The site is a helical surface on a gammaproteobacterial polyketide cyclase, where aromatic and other nonpolar side chains lie among charged and polar ones. A nanobody must cover the greasy parts without burying a charge that has no partner. The structures and binding changes below come from computation, and none has been measured.

Target: MEFNEKIVIKALPENIYPFYSQVSEWKNWDPDVVYSSIEGDFTQGATGTLKPQKGPEAKIVFTEVTHNKSFTTITKLPFCTITFVHLLEQVGADTEVTHAVNFTGFLSPLFGQLIGKQIKRTLPNTMQGLKKAVEMYNDEQAA

Starting nanobody: DVQLQASGGGSVQAGGSLRLSCVASQNLSNLKVLGWYRQVPGSQRERVALIYFKITSYAGSVEGRFTISRDNAKNSIYLQMNNLKPEDSAVYYCRARDDNGYWGQGTQVTVSS

A model of the two together, with the target as the first chain:
């Protein structure tokens, strides 16, 4: 199971990236996050936790972190890995933001039906939450 | 409606420190973006520092010297100003924003060489 959402945010990637790197603050813009944390720096190999609105607290591993561009996390379930890709692509003065979700492994069809449908339903709200927070903050920086 | 009261201004020698405080009439957790601006007579207000929960940003001229912080329990935001320079002399205003924007009254900071 694989899906993504895209949104255009009126900000440069460097003005969006702090909303990703402050992992403990994700709940302030992402309506699907109850709490989240990271051990140590926002870098490849870091580990953390995330509690979604629906479902149990999950361990997350940061498998890729590229400054002002992207980061990727995985969550391992029994015979299934969920991959979350976050990509910032500059388009003039704006950024096209992509959040992509991929389920892999033997039980990915099962977890895709149990968990993936819920994530797919809430992902647009995550994108709108990020846009609203970033654009409000960026408007204050330009003032 | 949100009221903001700024304080902590004063006169200081170059190299000195000051801490500005701003008290909000409402719970800070309902306000999204908080910040400090400053204005020299004849100029427009300029951004000094912003805070969105734990995300902070600073004007280049003050980065490394000034620190913005918030204390939700006291409904207050702060600006710690270290290593002050004469060019930091201005009226400092606190600002808060949700869907609307609010300004505090200014507090004068004067840095003598």
């Amino acid at each position: 199971m694989e899906f993504n959402e895209k949104i255009v945010i009126k900000a440069l990637p460097e003005n969006i990236y702090p909303f990703y790197s402050q992992v403990s603050e994700w709940k302030n813009w992402d309506p699907d996050v109850v709490y989240s944390s990271i051990e140590g720096d926002f870098t490849q190999g870091a580990t953390g936790t995330l509690k979604p609105q629906k479902g149990p607290e999950a361990k997350i591993v940061f498998t890729e972190v590229t400054h002002n561009k992207s980061f990727t996390t995985i969550t391992k379930l029994p015979f299934c890995t969920i991959t979350f890709v976050h990509l910032l692509e500059q388009v003039g003065a704006d950024t096209e933001v992509t959040h992509a979700v991929n389920f892999t492994g033997f039980l990915s069809p099962l977890f895709g039906q149990l968990i993936g449908k819920q994530i797919k339903r809430t992902l647009p709200n995550t994108m709108q939450g990020l846009k609203k927070a970033v654009e409000m903050y960026n408007d204050e920086q330009a003032a | 409606d949100v009221q903001l009261q700024a304080s902590g201004g004063g006169s200081v020698q170059a190299g000195g420190s000051l801490r500005l405080s701003c008290v909000a009439s409402q719970n800070l957790s309902n306000l999204k973006v908080l910040g400090w601006y400053r204005q020299v007579p004849g100029s427009q207000r300029e951004r000094v520092a912003l805070i969105y929960f734990k995300i902070t940003s600073y004007a280049g001229s003050v980065e490394g010297r000034f620190t913005i912080s918030r204390d939700n329990a006291k409904n207050s935001i702060y600006l710690q100003m270290n290593n002050l320079k004469p060019e930091d002399s201005a009226v400092y205003y606190c600002r808060a924003r949700d869907d609307n924007g609010y300004w505090g009254q200014g507090t004068q900071v004067t840095v003598s060489s």

Numbering runs sequentially along each chain, with no antibody scheme. The target residues discussed fall within 18–29 and 132–141; all others belong to the nanobody. Each step alters the parent, the best design so far.

## Step 1: Y52M

Y52 in CDR2 rests on target F19, A133 and Y137 and hydrogen-bonds to the N28 backbone. What does Y52M do?

Result: The variant is predicted to bind much more tightly and becomes the parent. M52 keeps the packing but loses the hydrogen bond, while F53 gains target F19 and E25, and the K54 backbone bonds to Q22. Flexible methionine probably lets the loop settle better.

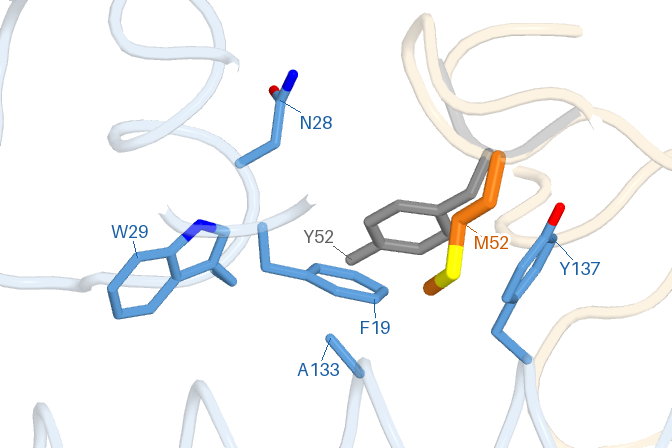
Y52M beside F19, N28, A133 and Y137, with the old side chain gray, the new one orange and target residues blue. Throughout, dashed lines are the polar contacts of just the one model drawn; the discussion ignores those that don't recur across predictions.

## Step 2: I55E/R97Y/D98N

I55 lies against target P18, F19 and Y137. In CDR3, R97 contacts M136 and pairs with E140, while D98 grazes M136. How does I55E/R97Y/D98N fare?

Result: It is predicted to be severely damaging, with no reliable pose. A charge on a nonpolar patch and a lost salt bridge are both plausible causes.

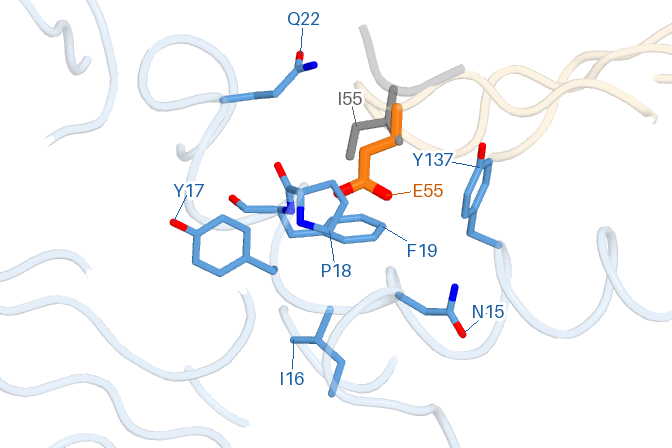
I55E laid onto the parent's pose, near target P18, F19 and Y137.

## Step 3: L50D/I55V/R97Y

L50 covers target Y137, E140 and Q141, I55 meets the P18 patch, and R97 pairs with E140. What follows from L50D/I55V/R97Y?

Result: Far weaker binding is predicted, and the model cannot place the nanobody with confidence. An acid arrives beside E140 as a positive partner leaves, which could cause repulsion.

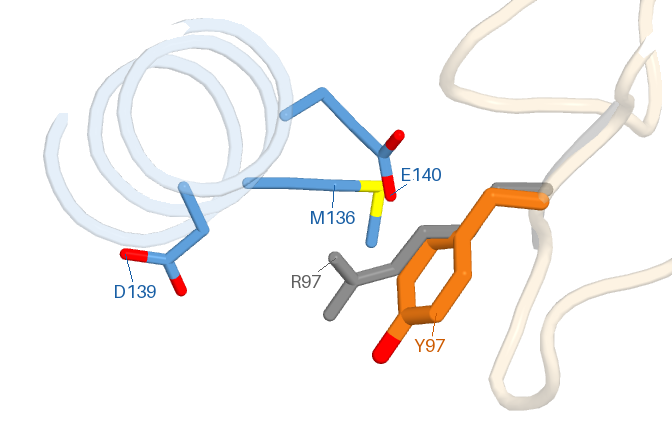
R97Y on the parent's pose, with target M136, D139 and E140.

## Step 4: M52I/S57W/D98Y

M52 sits on target F19, A133 and Y137, S57 hydrogen-bonds to Y137 and Q141, and D98 skims M136. What of M52I/S57W/D98Y?

Result: The set is predicted to be highly damaging and yields no trustworthy complex. Branching at 52 or bulk at 57 or 98 may crowd the interface.

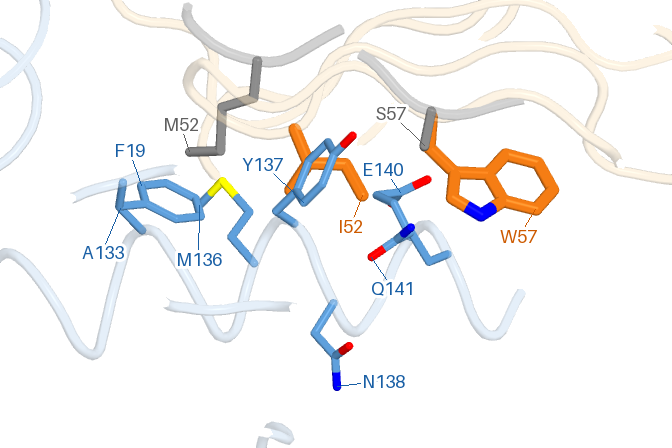
M52I and S57W on the parent's pose, near target F19, Y137 and Q141.

## Step 5: V33I/L50F/S57N

V33 in CDR1 touches target M136, Y137 and E140. L50 and S57 both meet Y137 and Q141. How does V33I/L50F/S57N compare?

Result: It is predicted to be advantageous and becomes the parent. F50 covers the same residues as leucine, N57 bonds to Y137 and Q141, and M52 reaches M136. I33 gives up Y137, and Y37 and R97 lose some contact with E140. Modestly larger side chains may fill the space better, but no swap earns the credit alone.

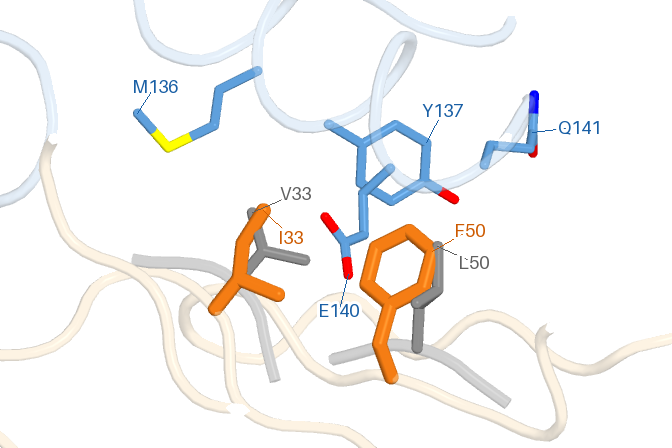
L50F and V33I against target M136, Y137, E140 and Q141.

## Step 6: F53Y

F53 in CDR2 nestles among target F19, E25, N28, W29 and A133. What does the hydroxyl of F53Y change?

Result: The swap is predicted to be tolerated, with binding about level, so the parent stays. Y53 gains a hydrogen bond to the N28 backbone and loses W29 and A133, apparently an even trade.

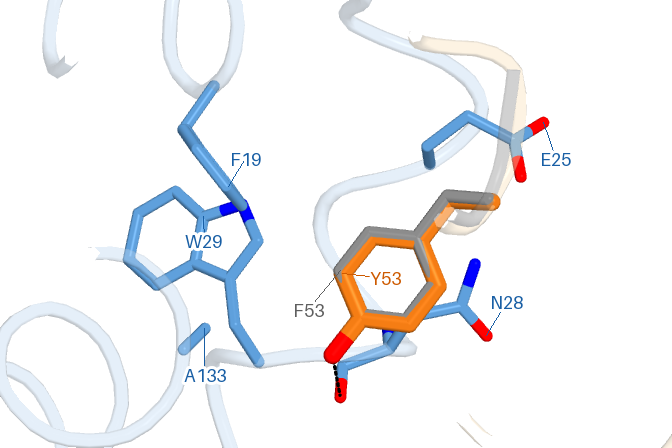
F53Y among target F19, E25, N28, W29 and A133.

## Step 7: I33V/F50L/N57D

I33 contacts target M136 and E140, F50 spans Y137, E140 and Q141, and N57 bonds to Y137 and Q141. What happens with I33V/F50L/N57D?

Result: This variant is predicted to bind much more weakly. D57 still bonds to Q141 but holds Y137 only through a backbone hydrogen bond, while M52 loses M136 and F53 loses A133. Since V33 and L50 served in an earlier parent, suspicion falls on the new charge near an acidic helix.

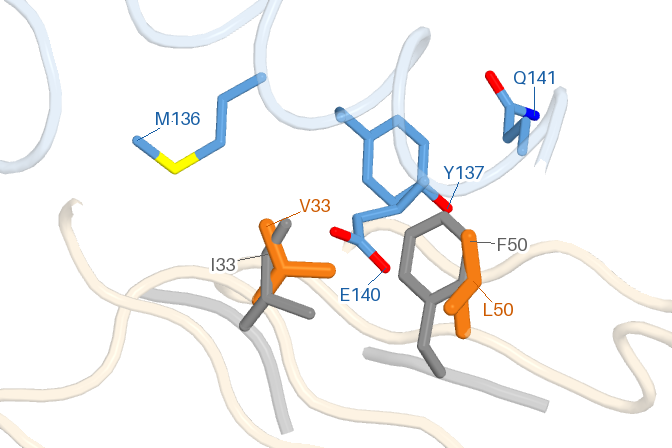
F50L and I33V beside target M136, Y137, E140 and Q141.

## Step 8: F50S/F53L/R95T

F50 lies on target Y137, F53 reaches F19 and W29, and R95 in CDR3 forms a salt bridge with E140. What is the effect of F50S/F53L/R95T?

Result: Heavy damage is predicted, and no dependable pose emerges. Losing aromatic surface and a charge pair together probably leaves too little grip.

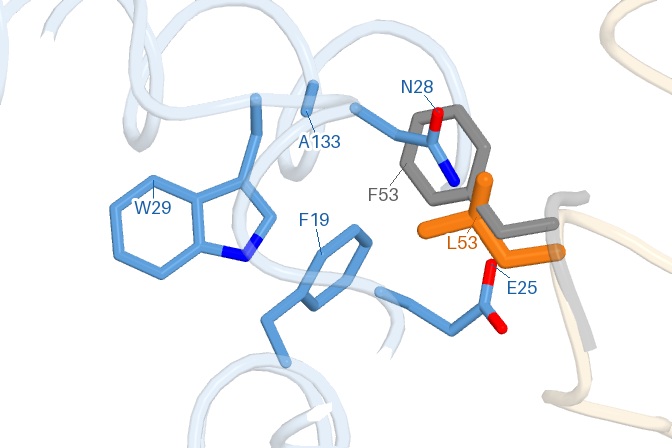
F53L amid target F19, N28 and W29.

## Step 9: F50Y/F53T/K54T

F50 contacts target Y137 and F53 contacts F19. K54 pairs with E25 and bonds to Q22 through its backbone. Where does F50Y/F53T/K54T lead?

Result: Binding is predicted to be far weaker, with the placement uncertain. Threonine is too short to replace the ring at 53 and cannot form the salt bridge at 54; either loss could matter, as could the hydroxyl at 50.

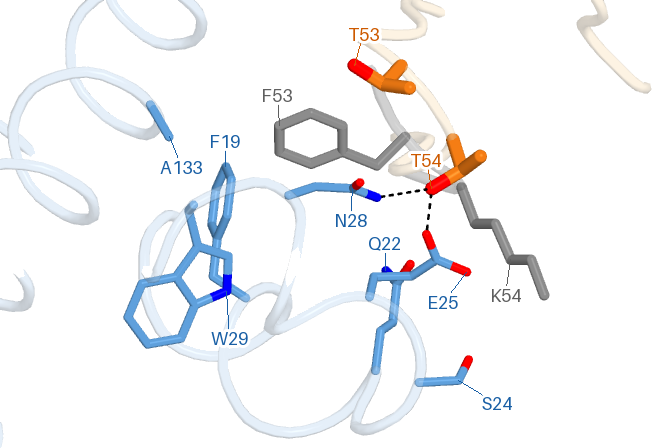
F53T and K54T near target F19, Q22, E25 and N28.

## Step 10: I33M/M52V/R97I

I33, M52 and R97 all touch target M136, with M52 also on F19 and R97 paired with E140. How does I33M/M52V/R97I perform?

Result: It is predicted to be very damaging, and no convincing arrangement is found. Valine may lack methionine's reach, and isoleucine cannot balance E140, but the effects are inseparable here.

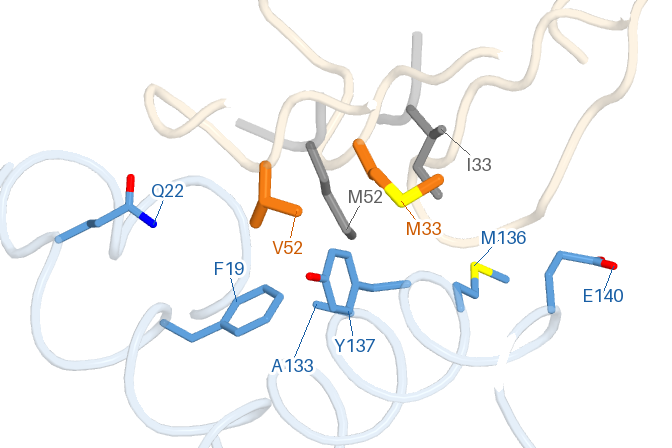
M52V and I33M near target F19, A133, M136 and E140.

## Step 11: I55F

I55 leans on target P18, F19 and Y137. What does a ring do here, in I55F?

Result: It is predicted to be tolerated without real gain, and the parent is kept. F55 adds Q22 and Y37 gains contact with E140, but M52 loses F19 and K54 its bond to Q22. The patch seems to accept bulk at some cost to neighbors.

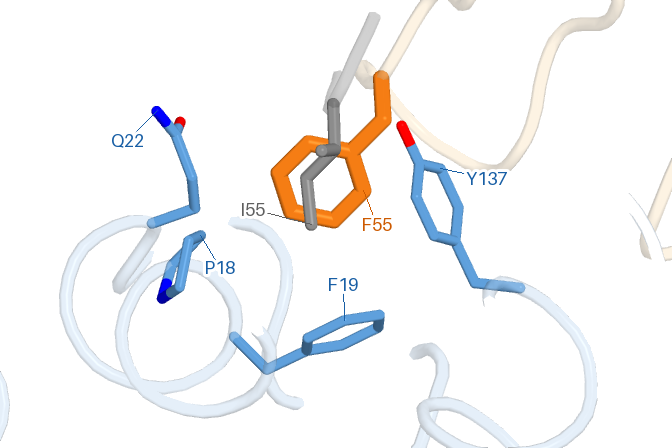
I55F against target P18, F19, Q22 and Y137.

## Step 12: I33Y

I33 fits against target M136 and E140. What comes of I33Y?

Result: This one swap is predicted to weaken binding greatly. Y33 keeps E140 but loses M136, suggesting that a ring cannot sit where a compact aliphatic group does.

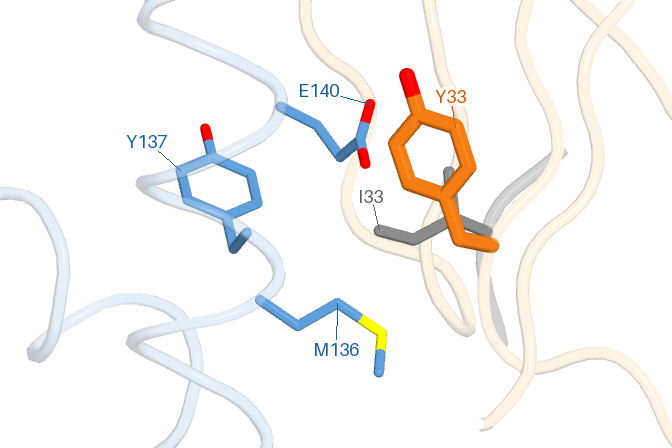
I33Y beside target M136, Y137 and E140.

## Step 13: L31F/F50L/F53Y

L31 in CDR1 makes no lasting target contact, F50 covers Y137, and F53 sits among F19, N28 and W29. How does L31F/F50L/F53Y compare?

Result: Predicted binding is essentially unchanged, so the parent stands. F31 remains out of contact, L50 keeps the packing, and Y53 bonds to the N28 backbone. New backbone hydrogen bonds to Y137 may offset the one N57 loses. Leucine appears adequate at 50.

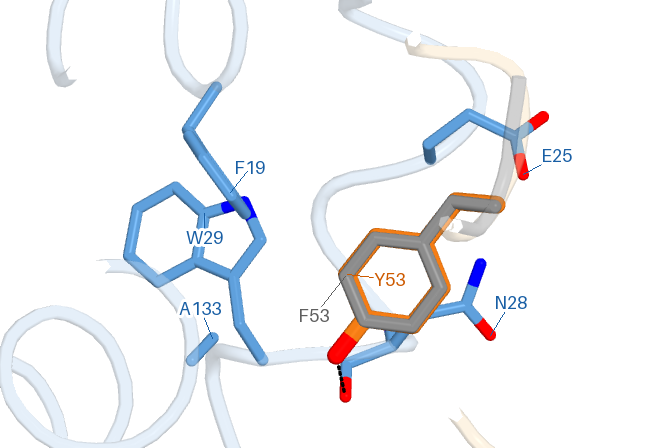
F53Y with target F19, E25, N28, W29 and A133.

## Step 14: F53N

The F53 ring touches target F19, W29 and A133 as well as polar E25 and N28. What does F53N do?

Result: The variant is predicted to bind more weakly. N53 hydrogen-bonds to N28 and retains E25 but loses the nonpolar neighbors. The new bond apparently cannot repay the lost packing.

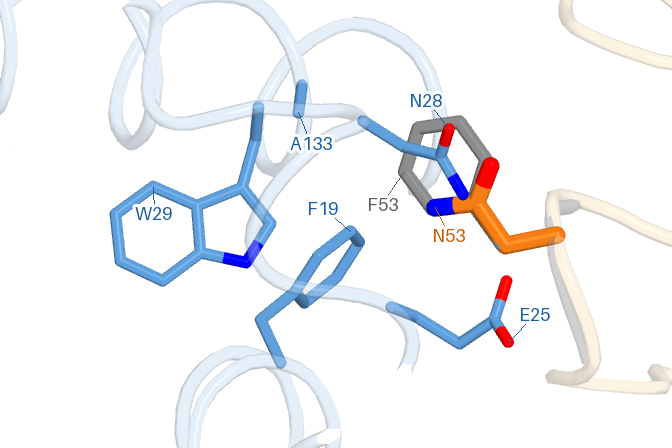
F53N among target F19, E25, N28 and W29.

## Step 15: F50W

F50 lies across target Y137, E140 and Q141. What is the effect of the larger ring in F50W?

Result: The swap is predicted to be severely damaging, leaving no credible pose. As leucine and phenylalanine both fit, tryptophan probably exceeds the space.

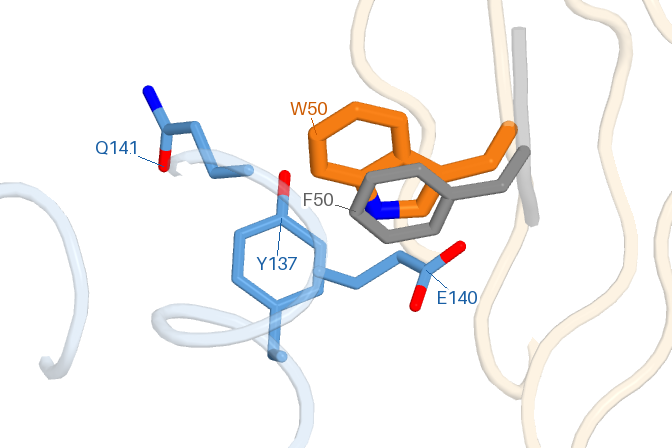
F50W near target Y137, E140 and Q141.

## Step 16: I33V/F50Y/F53I

I33 meets target M136, F50 meets Y137, and F53 meets F19 and W29. What about I33V/F50Y/F53I?

Result: Much weaker binding is predicted, and the pose is unresolved. Valine has worked at 33, so the hydroxyl at 50 and the missing ring at 53 are likelier causes.

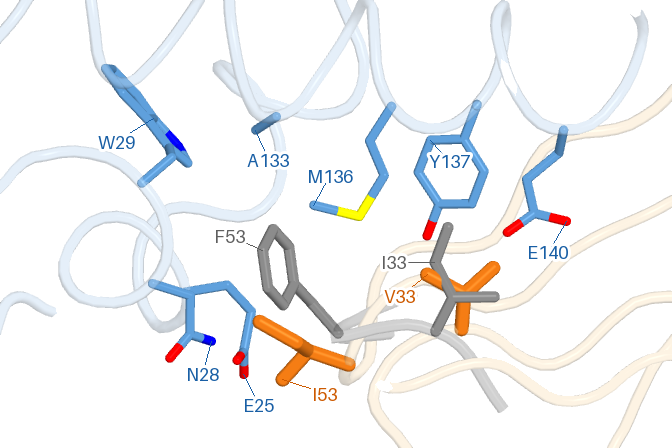
F53I and I33V near target N28, W29, M136 and E140.

## Step 17: I33F/F53D/I55V

I33 contacts target M136, F53 the F19 and W29 area, and I55 the P18 patch. How does I33F/F53D/I55V fare?

Result: The combination is predicted to be strongly damaging. F33 loses M136, as Y33 did, D53 keeps only N28, and V55 just brushes Q22 and Y137. M52 also leaves F19. New polar contacts from K32 to N28 and R97 to D139 seem unable to replace this packing.

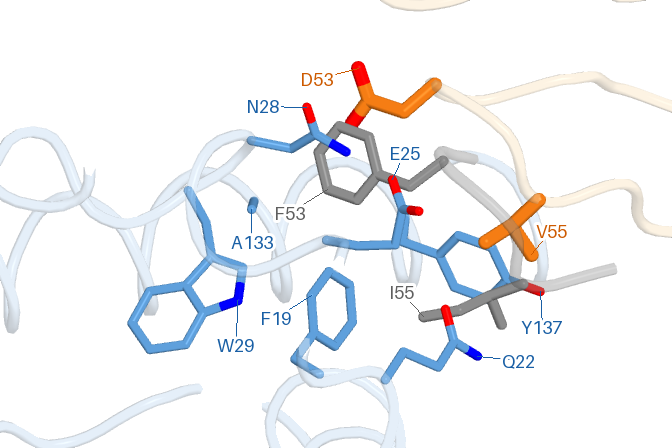
F53D and I55V near target F19, Q22, N28 and Y137.

## Step 18: K32D/F53Y/I55L

K32 in CDR1 rests on target M136, close to the like charge of K132. F53 and I55 both touch F19. What follows from K32D/F53Y/I55L?

Result: The variant is predicted to bind more tightly and is carried forward. D32 keeps M136 without the like-charge pairing, Y53 holds F19, E25 and N28, and L55 adds Q22. F53Y alone was neutral, so relieved repulsion or leucine's fit may explain the gain, though neither is isolated.

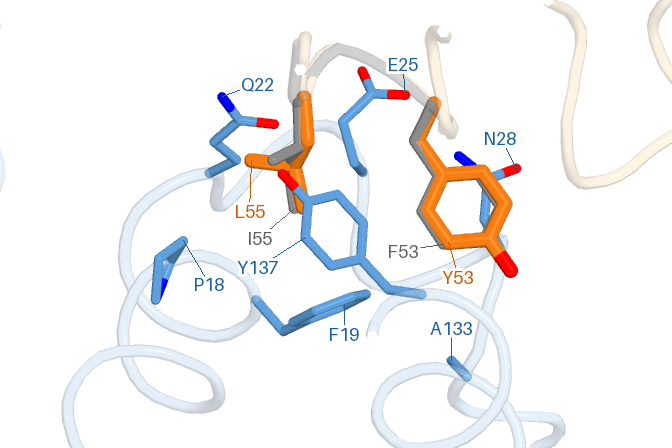
F53Y and I55L against target P18, F19, Q22, N28 and Y137.

## What the target wants

The best design is that of step 18, carrying K32D/V33I/L50F/Y52M/F53Y/I55L/S57N. Its modelled interface is confident, and it is predicted to bind far more tightly than the start.

Final nanobody: DVQLQASGGGSVQAGGSLRLSCVASQNLSNLDILGWYRQVPGSQRERVAFIMYKLTNYAGSVEGRFTISRDNAKNSIYLQMNNLKPEDSAVYYCRARDDNGYWGQGTQVTVSS

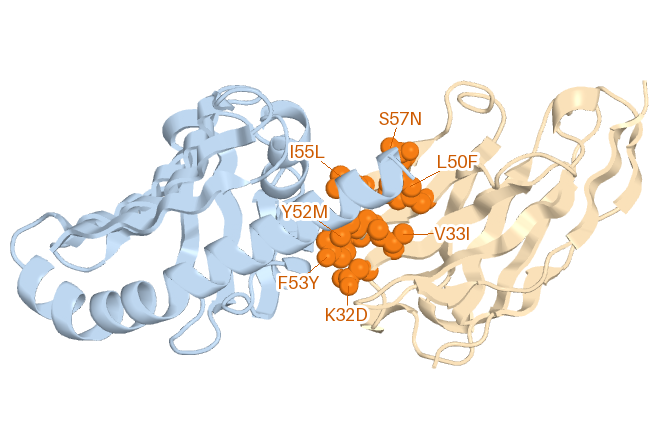
The final complex, with the target pale blue, the nanobody pale orange and side chains that differ from the start as orange spheres.

The predictions favor a nonpolar CDR2 core over target F19 and Y137: methionine at 52, phenylalanine or tyrosine at 53, leucine, isoleucine or phenylalanine at 55, and phenylalanine or leucine at 50. Position 33 suits a compact aliphatic group against M136, and 57 a small, neutral hydrogen-bonding group for Y137 and Q141.

Around that core, the favored design matches charges: K54 with target E25, R95 and R97 with E140, and D99 with K132, near which D32 replaces a lysine. Framework Y37 and R47 bond to E140 and Q141. Support for the charge pairs comes from modelled contacts and combined swaps only.

The predictions argue against rings at 33, tryptophan at 50 and small polar residues at 53. With less certainty, they also disfavor acids at 50, 55 or 57, isoleucine or valine at 52, and removing the basic partners of E25 and E140.